# Side-chain changes in an antibody Fv against Phage-like protein

Sequence of the target, Phage-like protein: MKAHVSSREYQDNGNKRIYTLTDGSVVIEYPNLPGKSRFNFFNHCGNTVHKNQQRVAMKQAVEHHKKQWKVKP

Starting Fv, with VH and VL each numbered sequentially: VH: EVQLVQSGAEVKKPGSSVKVSCKASGGTFSISSFSWVRQAPGQGLEWMGVIILISGRTNYAQKFQGRVTITADESTSTAYMELSSLRSEDTAVYYCARWDYDDDSDNAVLYWGQGTLVTVSS VL: NFMLTQPHSVSESPGKTVTISCTRSSGSFRTPSVQWYQQRPGSAPTTVIYDNNKRSSGVPDRFSGSIDSSSNSASLTISGLKTEDEADYYCQSKDVVELGEVFGGGTKLTVL

The predicted pose of the binder on its target:
Amino acid sequence: MKAHVSSREYQDNGNKRIYTLTDGSVVIEYPNLPGKSRFNFFNHCGNTVHKNQQRVAMKQAVEHHKKQWKVKP
Amino acid sequence: EVQLVQSGAEVKKPGSSVKVSCKASGGTFSISSFSWVRQAPGQGLEWMGVIILISGRTNYAQKFQGRVTITADESTSTAYMELSSLRSEDTAVYYCARWDYDDDSDNAVLYWGQGTLVTVSS
Amino acid sequence: NFMLTQPHSVSESPGKTVTISCTRSSGSFRTPSVQWYQQRPGSAPTTVIYDNNKRSSGVPDRFSGSIDSSSNSASLTISGLKTEDEADYYCQSKDVVELGEVFGGGTKLTVL
């Protein structure tokens, strides 16, 4: 796994969070939605990522970024 | 092989609702995304909305927000689009379209249903 | 949000080559890919090009797609034109952030 978050954008007063990864892929988080509705994963072509291993890796990249962002002022 | 079969033509009165079905076969339904696209007589293609089944997320074009509902039923492999408060301007052919994915790649191809004519007249 | 603009019509003789343009009003074609659809009269659209330049199964290799970043445009090129290529052609791209899809206005191809 080599992709990591390169930028983030918050919309809807933080209720829609857009993470762009270094490989051009995108994760969109809806923090107030439960379960599988919380995250949407897109590859660099804009196509939905359907493979579970890739979805997990992208989610882990977002979670790692959140830890760094909160810990490193 | 992906196939999409839509419900038959409908004639509706203004102010009523229509619900069009789209039965899918082939591929894996649960990882698909279904878009609905309409085409008024002599006009181009107009995107209405999508359901992304892997996440359950729906989204609608602003023009249809509040009037359109897109759902899916995994047990019957069927996607639905319901349009309410119909007007004569809603007379169109309504297409379901399925984003299908190659098992071994990131490629996605949109496959189209045969279309459903909805005529709104008094 | 962005718009996709296509010429209303194009025409060319059998055996020749035609190019149909699709210009994006904002953003870049590089990140969200472009699809091209063919629609013959009375029929549903079919996908001829996906992911910028990939042909759908059964589409002849005389159909090709390309991106020109400098003009923020995509092109569908059809060489060796045949009368059966007469159709309406639509480009389409995704708006990933807004979870939307945008279609061009369509181009009527006439083979004379």
């Amino acid at each position: 796994m080599k992709a990591h978050v390169s930028s983030r954008e918050y919309q809807d007063n933080g209720n829609k969070r857009i993470y762009t990864l270094t490989d051009g892929s995108v994760v969109i988080e809806y923090p107030n939605l439960p379960g599988k509705s919380r995250f949407n994963f897109f590859n660099h072509c804009g196509n939905t990522v359907h493979k579970n291993q890739q979805r997990v890796a992208m989610k882990q990249a977002v979670e790692h970024h959140k830890k760094q962002w909160k810990v490193k002022p | 092989e992906v196939q999409l079969v839509q419900s038959g033509a409908e004639v509706k009165k203004p102010g009523s609702s229509v619900k069009v079905s789209c039965k899918a076969s082939g591929g894996t339904f649960s990882i698909s995304s279904f878009s609905w696209v309409r085409q008024a007589p002599g006009q181009g293609l107009e995107w209405m909305g999508v359901i992304i089944l892997i996440s359950g997320r729906t989204n609608y074009a602003q023009k249809f927000q509040g009037r359109v509902t897109i759902t899916a039923d995994e047990s019957t492999s069927t996607a639905y689009m319901e349009l309410s408060s119909l007007r004569s301007e809603d007379t169109a052919v309504y297409y379901c379209a399925r984003w299908d994915y190659d098992d071994d790649s990131d490629n996605a191809v949109l496959y189209w249903g045969q279309g459903t004519l909805v005529t709104v007249s008094s | 949000n962005f718009m996709l603009t296509q010429p209303h019509s194009v025409s060319e003789s059998p055996g020749k080559t035609v190019t149909i343009s699709c210009t994006r009003s904002s953003g870049s074609f590089r990140t969200p890919s472009v699809q091209w659809y063919q629609q013959r009269p009375g029929s549903a659209p079919t996908t001829v090009i996906y992911d910028n330049n990939k042909r759908s199964s059964g589409v002849p290799d005389r159909f090709s797609g390309s991106i020109d970043s400098s003009s923020n445009s995509a092109s569908l090129t059809i060489s060796g034109l045949k009368t059966e290529d007469e159709a309406d052609y639509y480009c389409q791209s995704k708006d990933v952030v807004e979870l939307g899809e945008v279609f061009g206005g369509g181009t009527k191809l006439t083979v004379l």

All structures and binding outcomes described here came from computational prediction, not from measurement.

## Threonine in place of VH Ile31

With threonine in place of VH Ile31, the Fv ranked far lower than the starting design. Either side chain lay against target His50. Threonine is smaller and more polar than isoleucine, but the unchanged contact did not explain so large a drop. Isoleucine was retained.

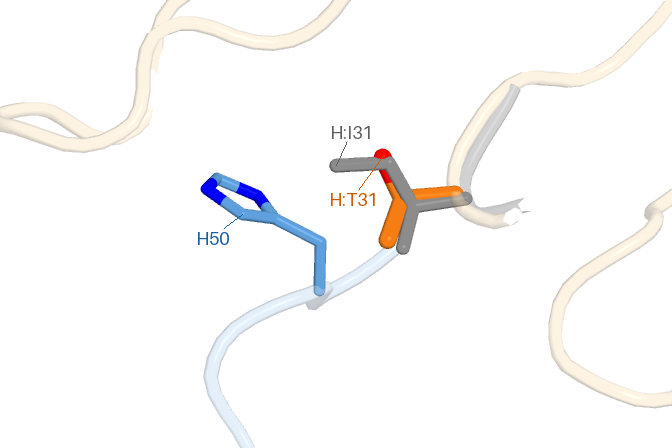
Threonine (orange) in place of VH Ile31 (gray), with target His50 in blue. Dashes in these pictures mark polar contacts in a single prediction; the text goes by what most predictions agree on, which may be fewer bonds.

## Tyrosine in place of VL Lys94

Tyrosine in place of VL Lys94 was expected to reduce affinity sharply. Lysine had formed hydrogen bonds with target Asn47 and the backbone of target Gly46. The variant could not be placed reliably on the target, so it was only an inference that losing these bonds caused the drop. The change was discarded.

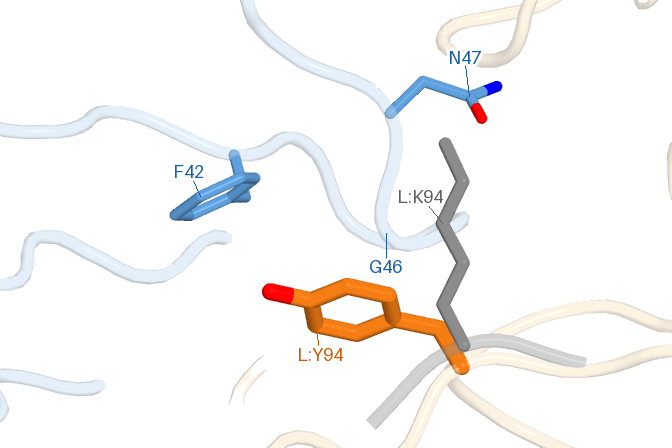
Tyrosine in place of VL Lys94, overlaid on the earlier design's pose, with target Phe42, Gly46 and Asn47.

## Threonine in place of VH Ser55

The predicted effect of threonine in place of VH Ser55 was negative. Like serine, threonine made a backbone hydrogen bond with target Ser37 and a hydrogen bond to target Asn40. Its extra methyl group may have been awkward to accommodate, although the contacts showed no cause. Serine stayed.

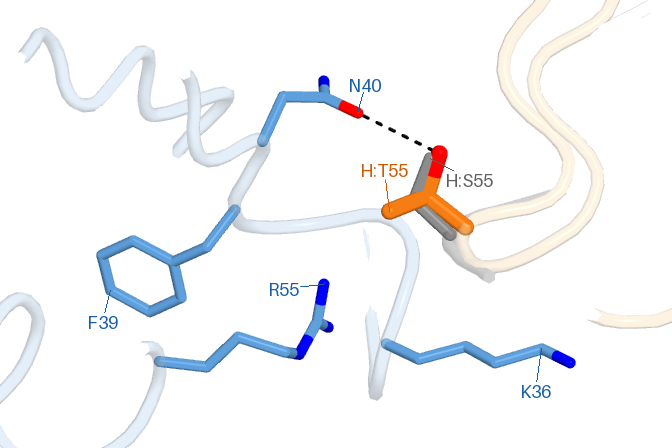
Threonine in place of VH Ser55, with target Lys36, Phe39, Asn40 and Arg55.

## Phenylalanine in place of VL Lys94

Phenylalanine in place of VL Lys94 ranked far worse than the starting Fv, which remained the best design so far. Its binding geometry was too uncertain to assign contacts. A phenyl ring cannot supply lysine's hydrogen bonds to target Gly46 and Asn47, and the similar result with tyrosine suggested that this site suited a slender, flexible donor better than an aromatic ring.

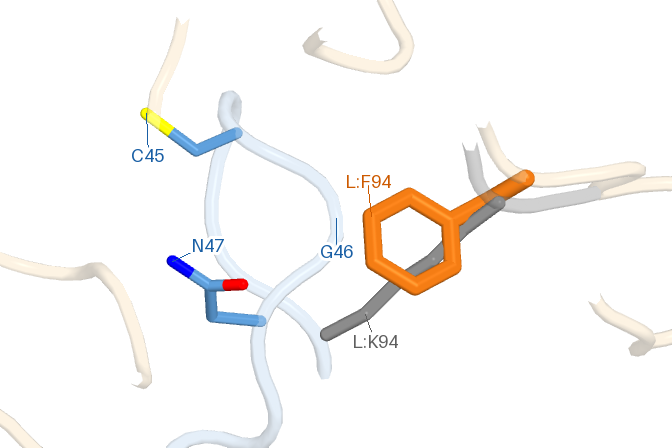
Phenylalanine in place of VL Lys94, overlaid on the earlier design's pose, with target Cys45, Gly46 and Asn47.

## Phenylalanine in place of VH Arg57

Phenylalanine in place of VH Arg57 was expected to enhance affinity and was carried forward. Arginine had rested against target Tyr30 and Asn40; phenylalanine kept those contacts and also reached target Leu33. Elsewhere, VH Tyr101 gained a hydrogen bond to target Thr48, and VL Leu99 came into contact with target Ile28 and Tyr30. An uncharged ring probably matched this aromatic and aliphatic patch better than a charged guanidinium group did.

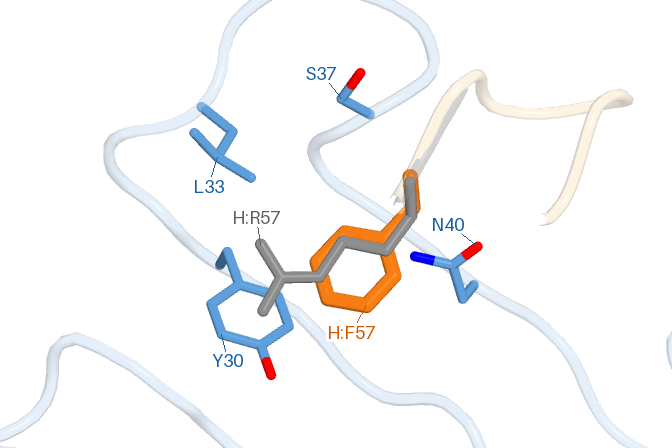
Phenylalanine in place of VH Arg57, with target Tyr30, Leu33, Ser37 and Asn40.

## Phenylalanine in place of VH Tyr101

In this round, phenylalanine in place of VH Tyr101 ranked about level with the best design so far. Removing the hydroxyl removed the hydrogen bond to target Thr48. The ring still lay against that residue and exchanged its contact with target Asn47 for one with His50. The hydroxyl therefore appeared dispensable, but tyrosine was kept.

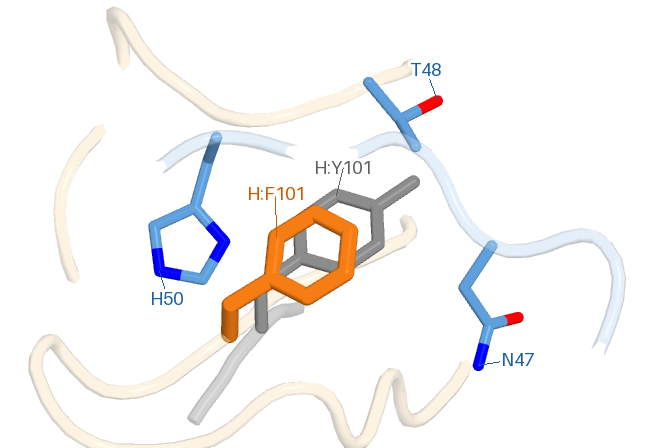
Phenylalanine in place of VH Tyr101, with target Asn47, Thr48 and His50.

## Tyrosine in place of VH Ile52

Tyrosine in place of VH Ile52 was expected to hurt binding and was not adopted. The new ring met target Phe42, as isoleucine had, but VL Val96 lost its contact with target Val26. Because VL Val96 also bordered target Phe42, the bulkier residue may have disturbed packing shared between VH and VL.

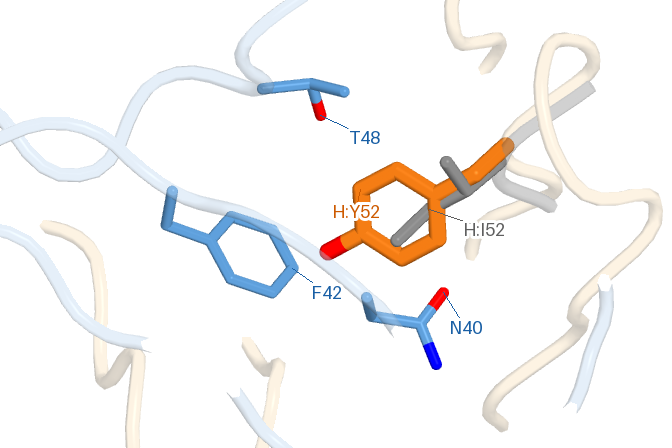
Tyrosine in place of VH Ile52, with target Asn40, Phe42 and Thr48.

## Valine in place of VH Ile54

With valine in place of VH Ile54, the design ranked lower. Valine still touched target His50 and Arg55, so no partner was lost. Being one carbon smaller, it may have covered those side chains less fully. Isoleucine remained.

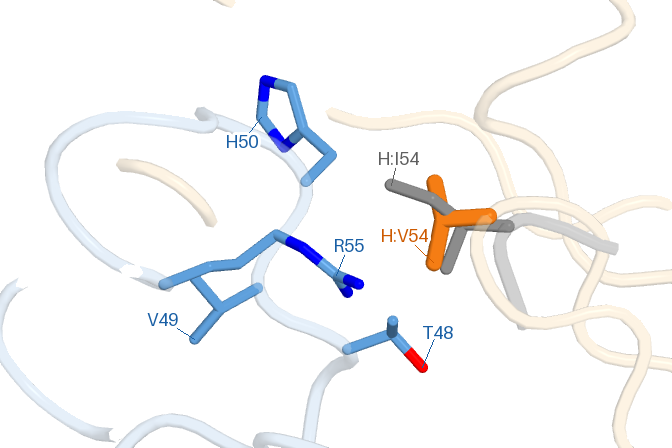
Valine in place of VH Ile54, with target Thr48, Val49, His50 and Arg55.

## Proline in place of VL Val97

Proline in place of VL Val97 ranked higher and became part of the best design so far. The backbone hydrogen bond to target Lys16 persisted, but valine's packing against target Ile18 disappeared, as did the backbone hydrogen bond between VH Ser55 and target Ser37. These losses left the gain unexplained. Proline restricts backbone motion, although nothing here established that stiffness was responsible.

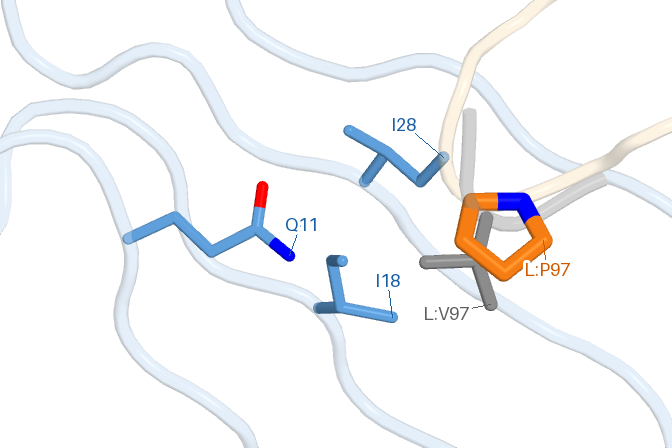
Proline in place of VL Val97, with target Gln11, Ile18 and Ile28.

## Aspartate in place of VH Ser33

The predicted effect of aspartate in place of VH Ser33 was positive, and the change was kept. Serine had only grazed target Thr48, whereas aspartate formed a hydrogen bond with it. A carboxylate reaches farther than serine's hydroxyl and is a good acceptor, which probably turned a marginal contact into a useful one.

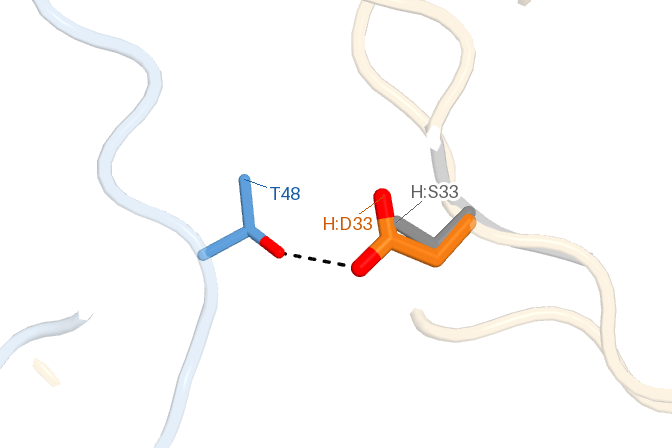
Aspartate in place of VH Ser33, with target Thr48.

## Lysine in place of VL Pro97

Lysine in place of VL Pro97 left the ranking essentially unchanged. It preserved the backbone hydrogen bond to target Lys16, lay along target Ile18 and added a salt bridge to target Glu9. The cost of ordering and desolvating a long, charged side chain may have offset these additions. Proline was retained, although the tie suggested that its ring was not essential.

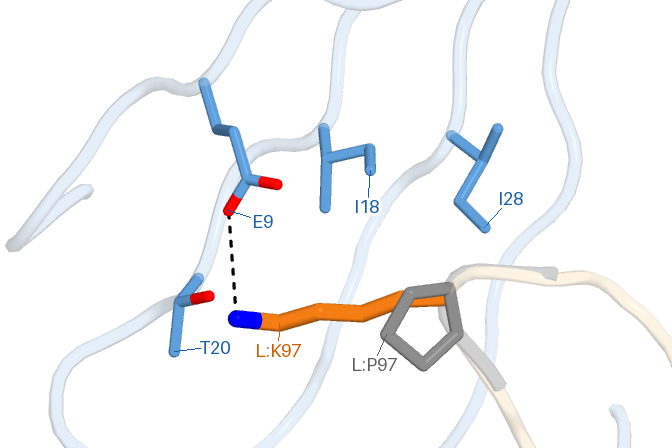
Lysine in place of VL Pro97, with target Glu9, Ile18, Thr20 and Ile28.

## Asparagine in place of VH Ile31

Asparagine in place of VH Ile31 was expected neither to help nor to hurt, and isoleucine stayed. Each residue contacted target His50. Tolerance of asparagine argued against polarity alone as the reason for threonine's earlier large penalty, though the two changes were made in different backgrounds.

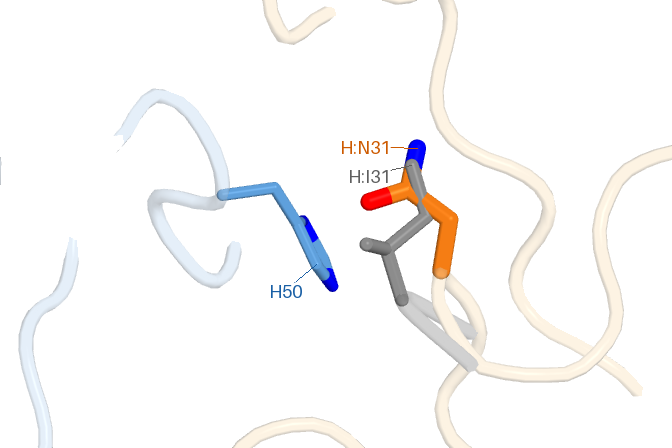
Asparagine in place of VH Ile31, with target His50.

## Glutamine in place of VH Asn107

With glutamine in place of VH Asn107, the design ranked about the same. Both amides merely brushed target Asn47, so lengthening this CDR-H3 side chain created no new interaction. The change was not carried forward.

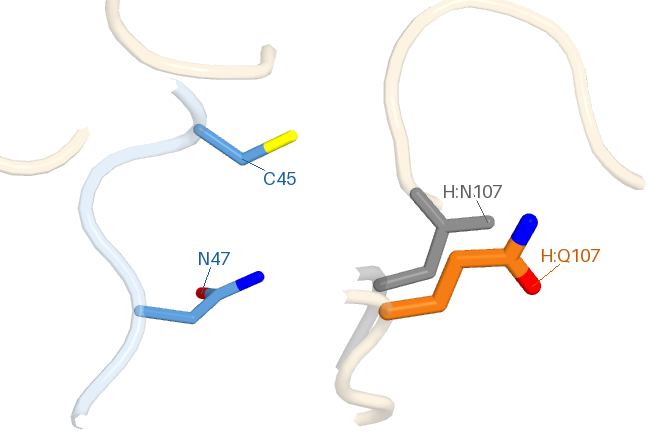
Glutamine in place of VH Asn107, with target Cys45 and Asn47.

## Glutamate in place of VH Ile54

Glutamate in place of VH Ile54 ranked worse than the best design so far and was dropped. It formed a salt bridge with target Arg55, and VH Ser55 regained its backbone hydrogen bond to target Ser37, but isoleucine's packing against target His50 and Arg55 was lost. Together with the valine round, this suggested that ample nonpolar contact mattered more here than charge pairing.

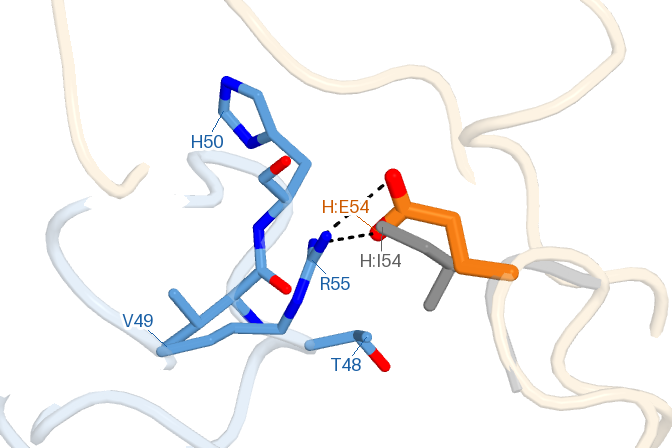
Glutamate in place of VH Ile54, with target Thr48, Val49, His50 and Arg55.

## Asparagine in place of VH Asp106

The predicted effect of asparagine in place of VH Asp106 was roughly neutral. Aspartate had rested on target Asn43 and made backbone hydrogen bonds to it and to target Asn47; asparagine only skimmed the latter. VH Ser105 took over those bonds, and a salt bridge from VH Asp104 to target Lys51 replaced a backbone hydrogen bond from VH Asp103. VH Ala108 and VL Pro32 lost contact with target Asn47 and Gly46, respectively. Gains and losses apparently balanced, and aspartate was kept.

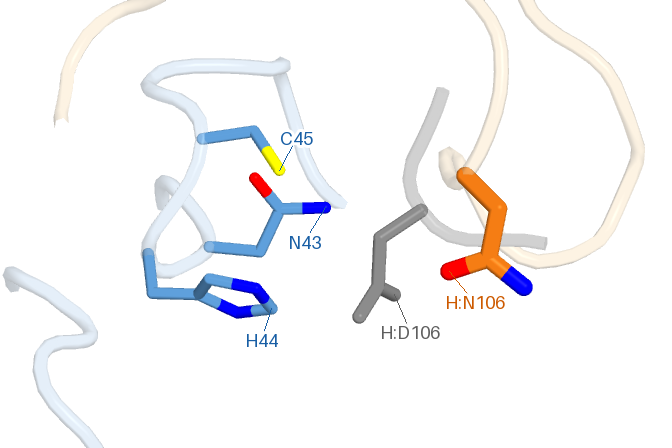
Asparagine in place of VH Asp106, with target Asn43, His44 and Cys45.

## The design with VH Asp33, VH Phe57 and VL Pro97

The best design overall combined aspartate in place of VH Ser33, phenylalanine in place of VH Arg57 and proline in place of VL Val97. It ranked far higher than the starting Fv, and its interface was predicted with confidence.

Final sequences: VH: EVQLVQSGAEVKKPGSSVKVSCKASGGTFSISDFSWVRQAPGQGLEWMGVIILISGFTNYAQKFQGRVTITADESTSTAYMELSSLRSEDTAVYYCARWDYDDDSDNAVLYWGQGTLVTVSS VL: NFMLTQPHSVSESPGKTVTISCTRSSGSFRTPSVQWYQQRPGSAPTTVIYDNNKRSSGVPDRFSGSIDSSSNSASLTISGLKTEDEADYYCQSKDVPELGEVFGGGTKLTVL

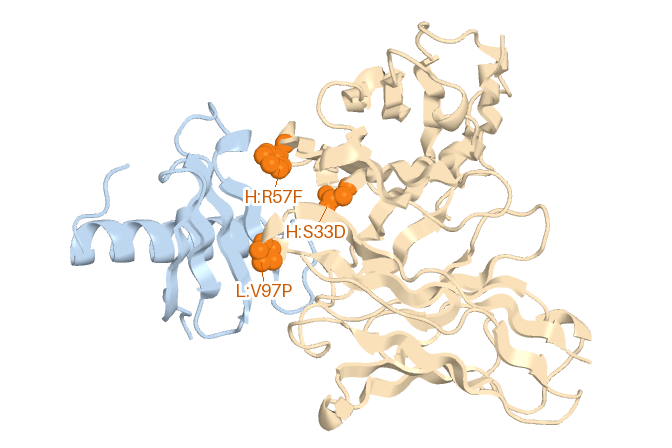
The whole final complex, with the target in pale blue, the binder in pale orange and the side chains that differ from the start as orange spheres.

## What the predictions favored against this target

The predictions favored nonpolar side chains over target Val26, Ile28, Tyr30, Leu33 and Phe42, supplied by VH Ile52, VH Phe57, VL Val96 and VL Leu99. A phenyl ring was preferred to arginine at VH 57. At VH 54, the full aliphatic bulk of isoleucine was preferred against target His50 and Arg55.

Along the target loop from Cys45 to Thr48, the models favored well-placed polar groups: lysine at VL 94 for Gly46 and Asn47, and aspartate at VH 33 for Thr48. VL Ser33 paired with the backbone of target Cys45, while either tyrosine or phenylalanine served at VH 101. A small serine suited VH 55 beside target Asn40, and proline or lysine suited VL 97 beside target Lys16. Conservative changes at VH 106 and 107 made little difference.

The predictions argued most strongly against aromatic residues at VL 94 and threonine at VH 31, and also against tyrosine at VH 52, valine or glutamate at VH 54, and threonine at VH 55. An added salt bridge did not guarantee a better predicted outcome.